The starting design is a 79-residue helical minibinder set against a Schistosoma Rho-GAP domain-containing protein. Its third helix supplies most of the interface, lying along a largely hydrophobic surface, while the first and second helices add contacts on either side. All structures and outcomes here are computed, so changes in binding are predictions rather than measurements.

Target sequence: MILFIIFIIIDNYSLNSEKWSLEVLTGALKLFFRELKEPLITFKIYPEVDQLLGDNDIAPDLKVIRMRELINSMPVPHINTSRIFFHHLYRVMQLSSINQMHSYNLAIVFGPSLIWPEVESVAYRALKSVQVPCIEYLLTHVEEIFGPVTPPPVIS

Starting binder sequence: MSEELRKITESYKASAEKDFDEALKEVQKNHPEVKTLDDVKELVKSGKISEEDKQAMLQMAIPTLLAFITFAIVLRASR

Modelled complex:
Amino acid sequence: MILFIIFIIIDNYSLNSEKWSLEVLTGALKLFFRELKEPLITFKIYPEVDQLLGDNDIAPDLKVIRMRELINSMPVPHINTSRIFFHHLYRVMQLSSINQMHSYNLAIVFGPSLIWPEVESVAYRALKSVQVPCIEYLLTHVEEIFGPVTPPPVIS
Amino acid sequence: MSEELRKITESYKASAEKDFDEALKEVQKNHPEVKTLDDVKELVKSGKISEEDKQAMLQMAIPTLLAFITFAIVLRASR
């Protein structure tokens, strides 16, 4: 079923937004992420991401460096998918004055589909404390964590 | 739609097309016969999709879906 949605979207590579509702497009992305064998943000780094996000004593510049190291410790497919996803979401956020899509709103929408703990019964409370803060943090520091987003030409 | 907004959206579209083409090459590593989107569709229908294939297809879908979402929001807001 999810793969049929991929067909439709790939086949209609045009930017005709009237053909597809926002709910269908957003839902297709979420289903894609949930069809992976494990979350985009892997089980291995989940505990360290959780600990780092909750560390209020670490210097902000060091915290970003540590988060970048954790992200880059994932398997290459997960690193590449994350970079592509967050780079494009960064461009979505550049239009926030028009589209009202801020880091917090995007983190609520996508967080549950991108990160969850391997042990579900222990993790229910942790889902609320990690999913949104993690994605919001990554969206706030996209270029520092995933590298620079190639800017469009600027006309001054 | 303003000229500045149109330039931003065209730049995003170009970036999305580049990322899509790179992700197609990742699919081709395990499926060298796949050359077109129709070939990707046939691969999906075959059910012969590995975890690596799912990641590559996600990398193709992300720029396309986010581009559509972005333009849908911009068109609604600019009305």
């Amino acid at each position: 079923m999810i793969l049929f949605i991929i067909f439709i979207i790939i086949d209609n590579y045009s930017l005709n937004s009237e053909k597809w509702s926002l709910e269908v497009l957003t839902g297709a992305l979420k289903l894609f992420f949930r069809e992976l064998k494990e979350p985009l943000i892997t089980f291995k780094i989940y505990p360290e991401v959780d600990q780092l996000l909750g560390d209020n004593d670490i210097a902000p510049d060091l915290k970003v460096i540590r988060m970048r190291e954790l992200i880059n410790s994932m398997p290459v497919p997960h690193i590449n998918t994350s970079r592509i996803f967050f780079h494009h979401l960064y461009r979505v956020m550049q239009l926030s004055s028009i589209n009202q899509m801020h880091s917090y709103n995007l983190a609520i929408v996508f967080g549950p589909s991108l990160i969850w703990p391997e042990v579900e019964s222990v993790a229910y409370r942790a889902l609320k404390s990690v999913q949104v803060p993690c994605i919001e943090y990554l969206l706030t520091h996209v270029e520092e964590i995933f590298g620079p987003v190639t800017p469009p030409p600027v006309i001054s | 739609m303003s000229e500045e907004l149109r330039k931003i959206t065209e730049s995003y579209k170009a970036s999305a097309e580049k990322d899509f083409d790179e992700a197609l090459k990742e699919v081709q590593k395990n499926h060298p016969e796949v050359k077109t989107l129709d070939d990707v569709k046939e691969l999906v229908k075959s059910g012969k999709i590995s975890e690596e294939d799912k990641q590559a297809m996600l990398q193709m879908a992300i720029p396309t879906l986010l581009a559509f979402i972005t333009f849908a929001i911009v068109l609604r807001a600019s009305r």

Each round mutates the binder and is compared with the reference, the best design up to that point.

Round 1 is L58F+A67V, both in helix 3. L58 sits against target F32, F33, L36 and T81, while A67 only grazes target L15. Predicted binding drops sharply, and the pair is discarded. The variant has no reliable docked position. A phenylalanine ring may be too bulky for the leucine's site, though A67V could also be responsible.

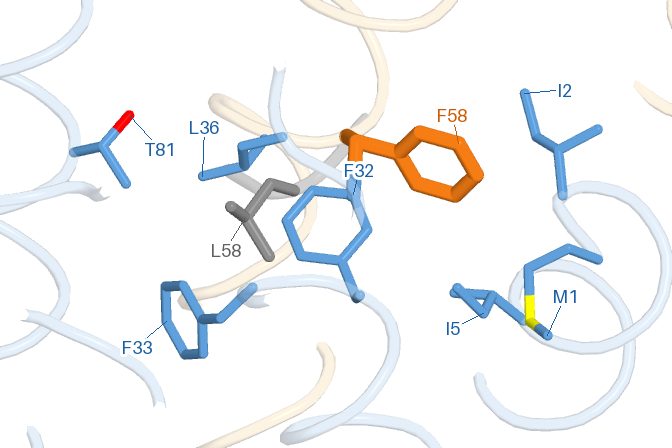
L58F beside target F32, F33, L36 and T81, with the old side chain gray, the new one orange and target residues blue. The close-ups each come from a single predicted structure, whose polar contacts are dashed; a bond that most other predictions lack is treated as absent in the text.

Round 2 is I62N, in the middle of helix 3, where the isoleucine meets target F33, I84 and F85. Against the reference, the variant is predicted to bind far worse, and it is not kept. No dependable pose emerges. Burying a polar amide among these nonpolar side chains probably costs hydration without supplying hydrogen-bond partners.

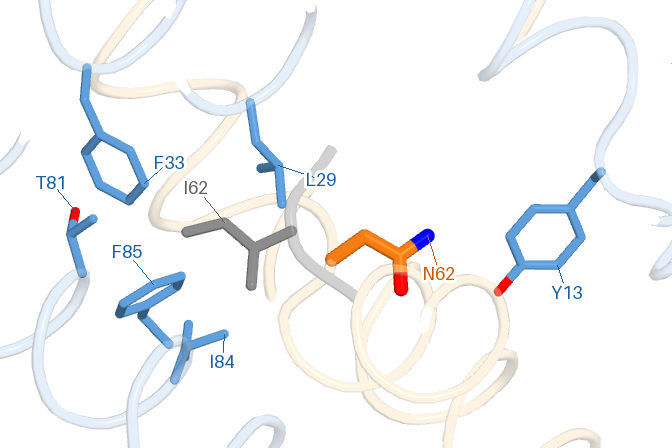
I62N, overlaid on the earlier design's pose, near target F33, I84 and F85.

Round 3 is P63S+A77W. P63 rests on target I84 and H88, and A77, near the end of helix 3, brushes target I98. Modelled binding worsens greatly, so the starting design remains the reference. The placement is again uncertain. Serine may give up useful proline packing, or tryptophan may not fit, and the pairing leaves both possibilities open.

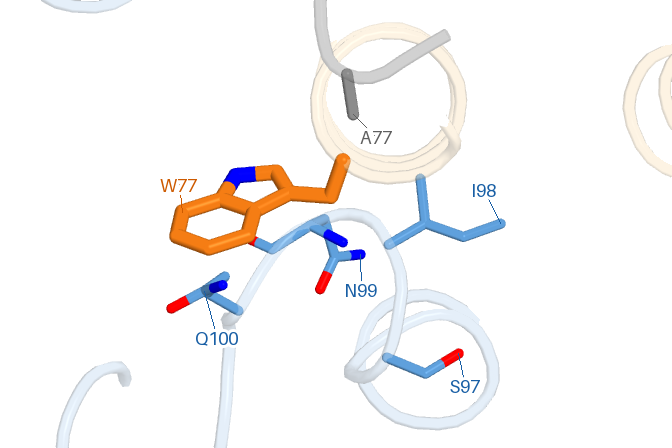
A77W, overlaid on the earlier design's pose, near target S97, I98, N99 and Q100.

Round 4 is Y12F+V44S. Y12 in helix 1 lies against target R91, and V44 in helix 2 against target L3. Predicted binding goes up, and the variant becomes the reference. F12 keeps R91 and adds target V92, L95 and P152, while S44 touches target L3 and F4. Losing the hydroxyl plausibly lets the ring settle into a nonpolar patch, although neither mutation is tested alone.

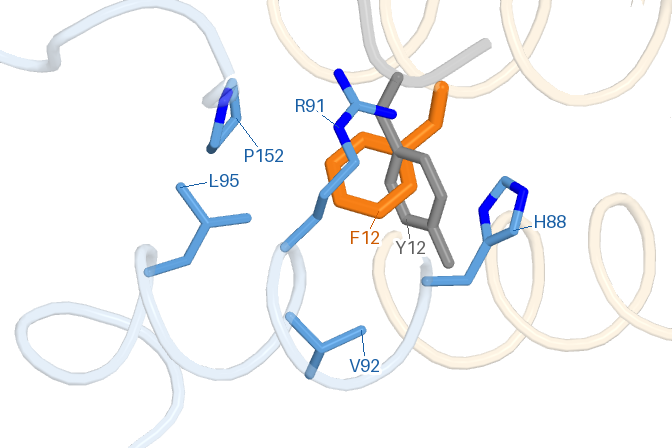
Y12F among target H88, R91, V92, L95 and P152.

Round 5 is S44L+A61Y. S44 contacts target L3 and F4, and A61 in helix 3 faces target F32. The variant's predicted binding is judged far worse than the reference's, and it is set aside. It cannot be placed with confidence. Tyrosine may overfill a space suited to a methyl group, but the larger residue at 44 could contribute.

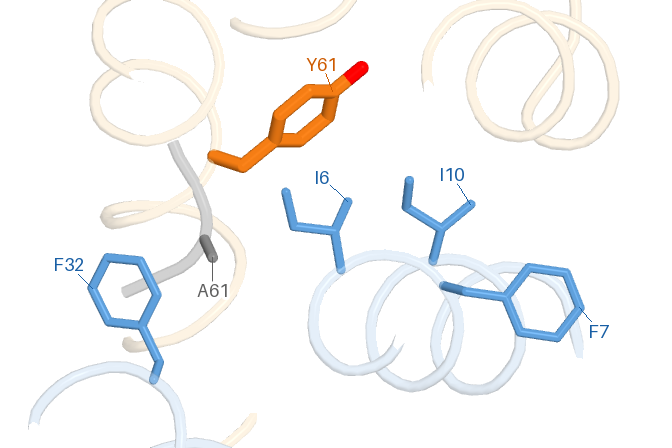
A61Y beside target I6, F7, I10 and F32.

Round 6 is E4M+F71Y. E4 in helix 1 skims target I155 and S156, and F71 in helix 3 leans on target L15. Computed binding holds about level, and the reference is unchanged. M4 finds no lasting partner and Y71 only just reaches target S17, which suggests that these side chains contribute little from the rim of the interface.

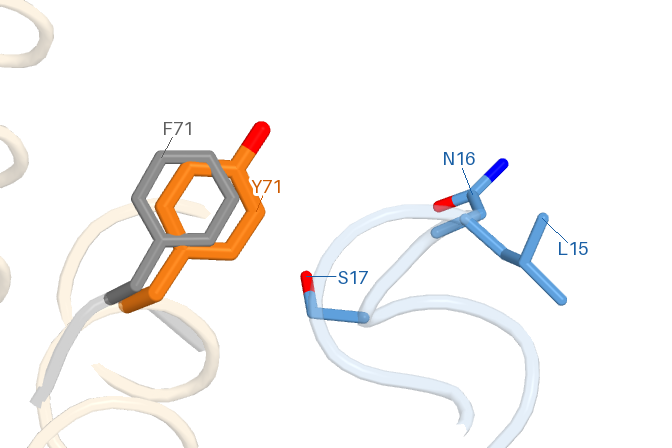
F71Y near target L15, N16 and S17.

Round 7 is A61V+I62V. A61 touches target F32, and I62 touches target F33, I84 and F85. Predicted binding falls steeply, and neither mutation is kept. V61 adds target I6, F7 and I10, while V62 loses F33. The added contacts may reflect crowding, and the shorter residue at 62 may leave a gap in the core.

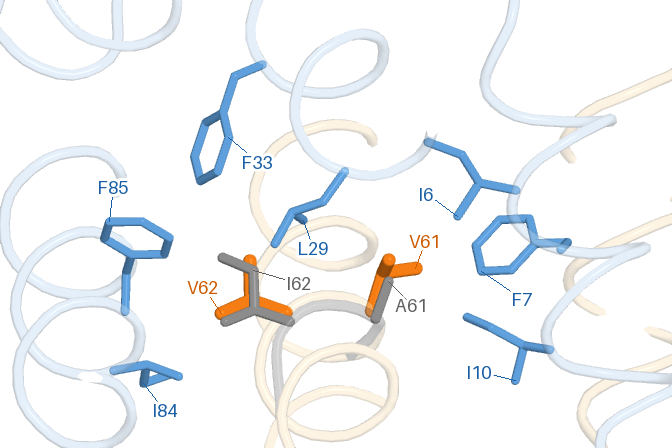
A61V+I62V among target I6, F7, I10, F33, I84 and F85.

Round 8 is V40A+A61G. V40 in helix 2 lies on target F7, and A61 on target F32. Compared with the reference, this variant is expected to bind far worse and is discarded. A40 still reaches F7, but G61 loses F32 and only grazes target I10. Glycine removes packing and tends to loosen a helix. Larger and smaller residues at 61 have both fared badly, suggesting a close fit for alanine, though each came with a second mutation.

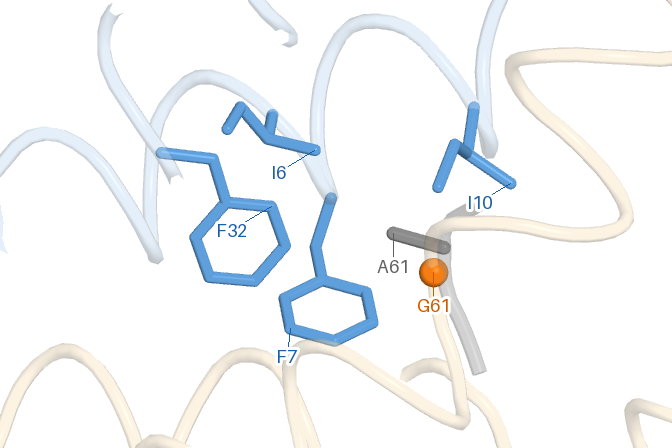
A61G near target I6, F7, I10 and F32.

Round 9 is L65Y, in helix 3, where the leucine contacts target I10 and L29. Modelled binding improves, making this the new reference. Y65 lies against target L25, T26 and L29 and hydrogen-bonds to T26. The site appears roomy enough for a ring whose hydroxyl can find a partner. Other contacts shift too, including a new hydrogen bond from binder S15 to target R91, so the gain may not be purely local.

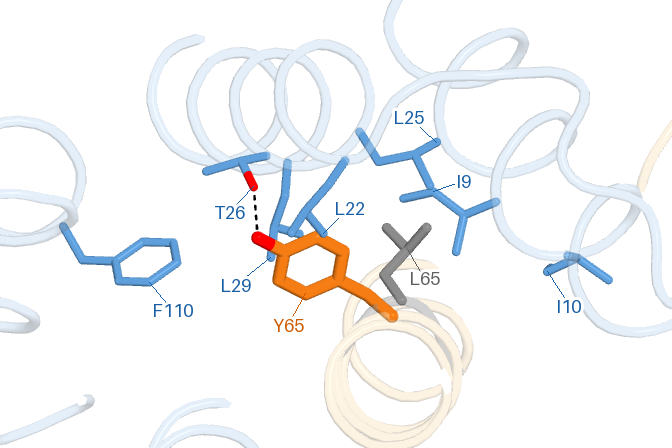
L65Y among target I9, I10, L25, T26 and L29.

Round 10 is F71E+A72K, at neighbouring helix 3 positions that have no persistent target contact in the reference. Predicted binding rises, and both mutations are carried forward. E71 hydrogen-bonds to target Y13. K72 lays its chain against target Y13, L22 and L25 and hydrogen-bonds to the backbone of target S17 and W20. Lysine seems well suited to this edge, with a nonpolar stem and a charged tip, though the credit belongs to the pair. Binder Y65 also trades its T26 hydrogen bond for one to the backbone of target I6.

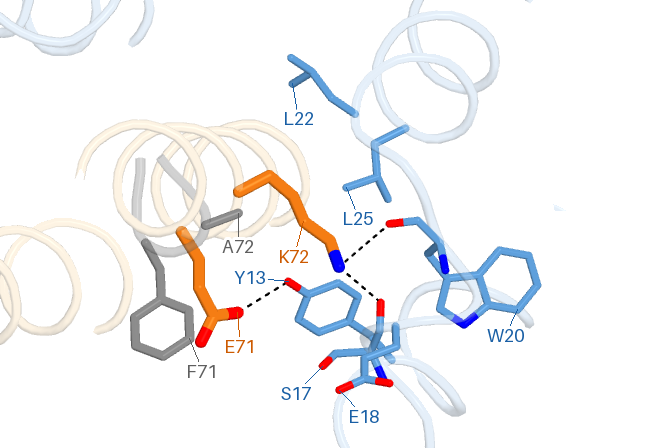
F71E+A72K beside target Y13, S17, W20, L22 and L25.

Round 11 is D19E+Q59E. D19 in helix 1 hydrogen-bonds to target H88, while Q59 in helix 3 hydrogen-bonds to target T81 and touches target I84. The variant is predicted to bind far worse than the reference, which stays in place. No trustworthy pose is found. The longer acid at 19 may overshoot the histidine, or the charge at 59 may be costly to bury.

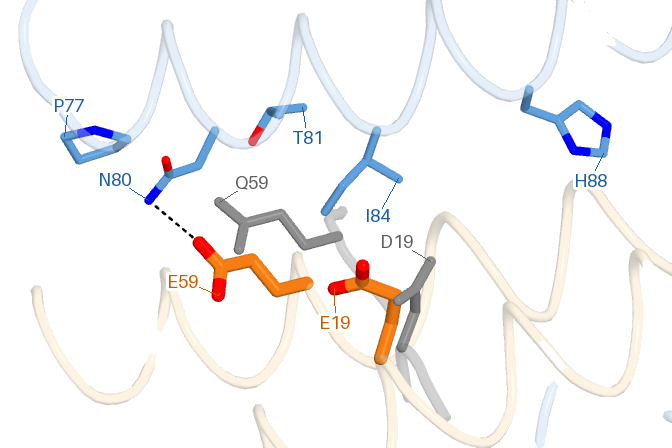
D19E+Q59E near target P77, T81, I84 and H88.

Round 12 is L58Y+F68M, both in helix 3. L58 occupies its site among target F32, F33, L36 and T81, and F68 covers target I10, Y13 and L25. Computed binding worsens, and the pair is dropped. Y58 loses F33 and T81 and reaches target L3 and I6 instead, while M68 loses I10. Together with round 1, this suggests that rings fit poorly at 58, although neither round isolates that position.

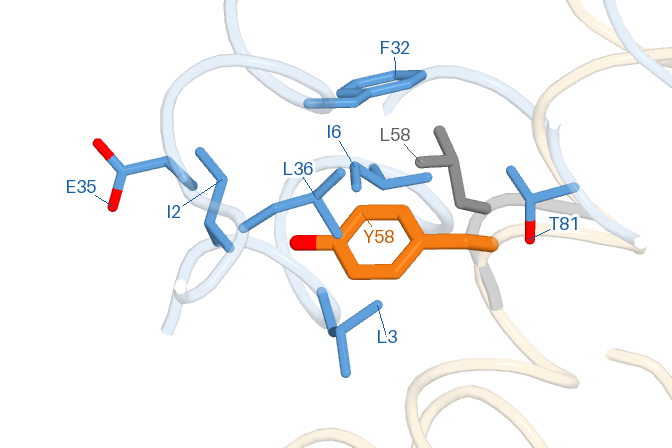
L58Y near target L3, I6, F32, L36 and T81.

Round 13 is E4Q+Y65V. E4 brushes target I155 and S156. Y65 spans target I6, I9, I10, L25, A28 and L29 and hydrogen-bonds to the I6 backbone. Predicted binding stays about where it is, so the reference stands. Q4 gains a hydrogen bond to the backbone of target S156, and V65 retains I6, I10, L25 and L29. That packing may be sufficient, or the two mutations may offset each other.

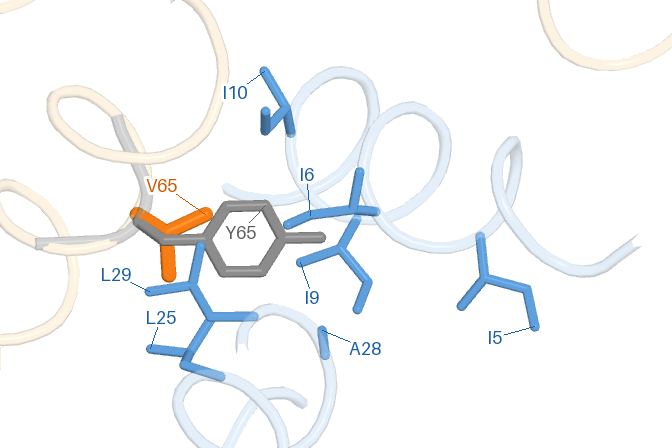
Y65V among target I6, I9, I10, L25, A28 and L29.

Round 14 is Y65M+A77M. Y65 holds the same broad patch from target I6 to L29, and A77 now rests on target I98. Set against the reference, the variant's predicted binding is worse, and it is not retained. M65 keeps only I6, I10 and L25, while M77 adds target N99. The loss of L29 may matter, since leucine, tyrosine and valine at 65 all reach it, but A77M could equally be the cause.

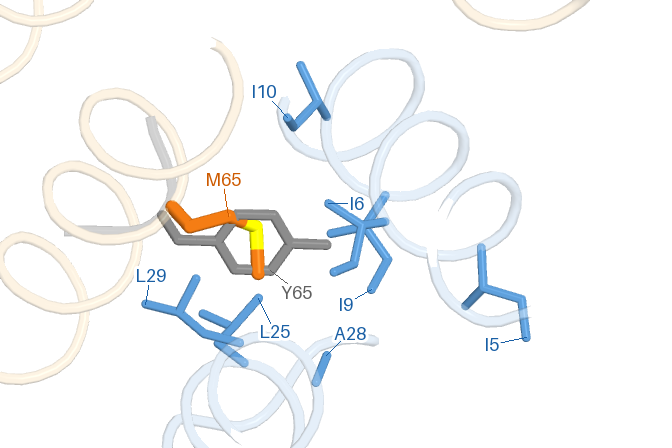
Y65M among target I6, I9, I10, L25, A28 and L29.

Round 15 is Y65L, restoring the original leucine in place of the tyrosine that packs across that patch and bonds to the target I6 backbone. Modelled binding is essentially unchanged, and Y65 stays in the reference. L65 touches target I10, A28 and L29. The tyrosine's advantage in round 9 thus seems to depend on context, perhaps fading once E71 and K72 are present. The contacts do not settle why.

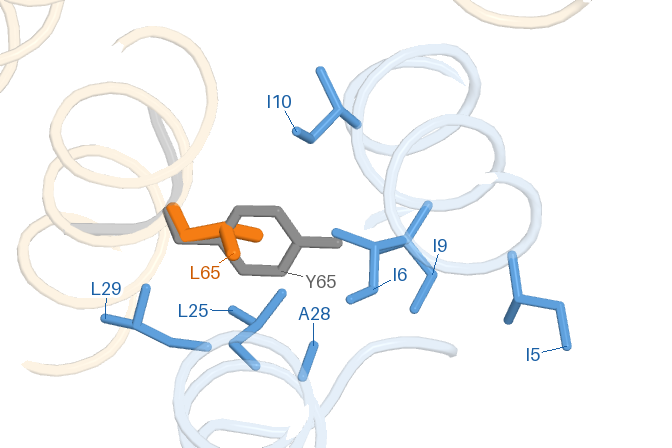
Y65L among target I6, I9, I10, L25, A28 and L29.

Round 16 is K54L, early in helix 3, where the lysine hydrogen-bonds to the backbone of target E35. Predicted binding goes down, and the lysine is kept. L54 touches target F32 and L36 but cannot make that side-chain hydrogen bond. The added packing apparently fails to repay the loss of a polar anchor beside an acidic residue.

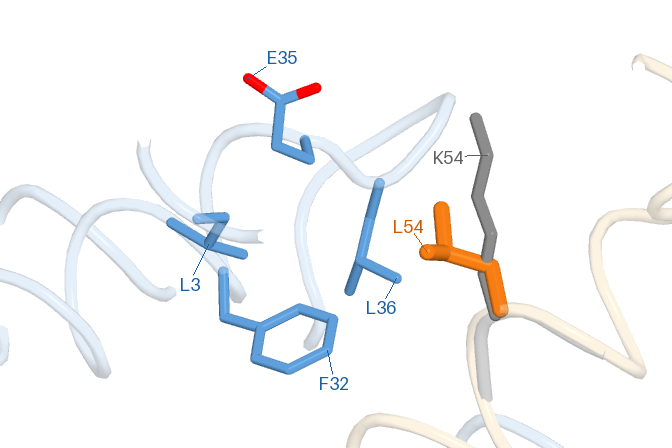
K54L near target L3, F32, E35 and L36.

The best design overall is the round 10 variant, carrying Y12F+V44S+L65Y+F71E+A72K. It is predicted to bind far better than the starting design, and its interface is modelled with confidence.

Final binder sequence: MSEELRKITESFKASAEKDFDEALKEVQKNHPEVKTLDDVKELSKSGKISEEDKQAMLQMAIPTYLAFITEKIVLRASR

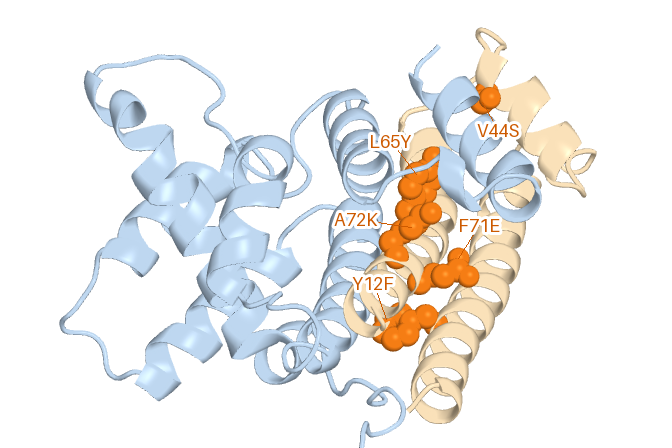
The whole final complex, with the target pale blue, the binder pale orange and side chains that differ from the start as orange spheres.

For this target, the predictions favor a closely fitted nonpolar core on helix 3: binder L58, A61 and I62 against target F32, F33, L36, I84 and F85, with binder P63 and L66 alongside. Binder position 65 is more forgiving, accepting tyrosine, leucine and apparently valine over target I10 and L29. On helix 1, they favor phenylalanine at 12 against target R91, V92, L95 and P152, a gain obtained together with serine at 44.

Around that core, the predictions favor polar side chains that reach specific partners: binder K54 to the target E35 backbone, and the E71 and K72 pair to target Y13 and the S17 and W20 backbone. Binder D19 and Q59, bonded to target H88 and T81, are best left as they are.

The clearest things to avoid are a polar residue at binder position 62 and a hydrophobic replacement for K54, each predicted to weaken binding on its own. Paired mutations also argue, less directly, against rings at 58, resizing 61, shortening 62, and adding bulk at 77.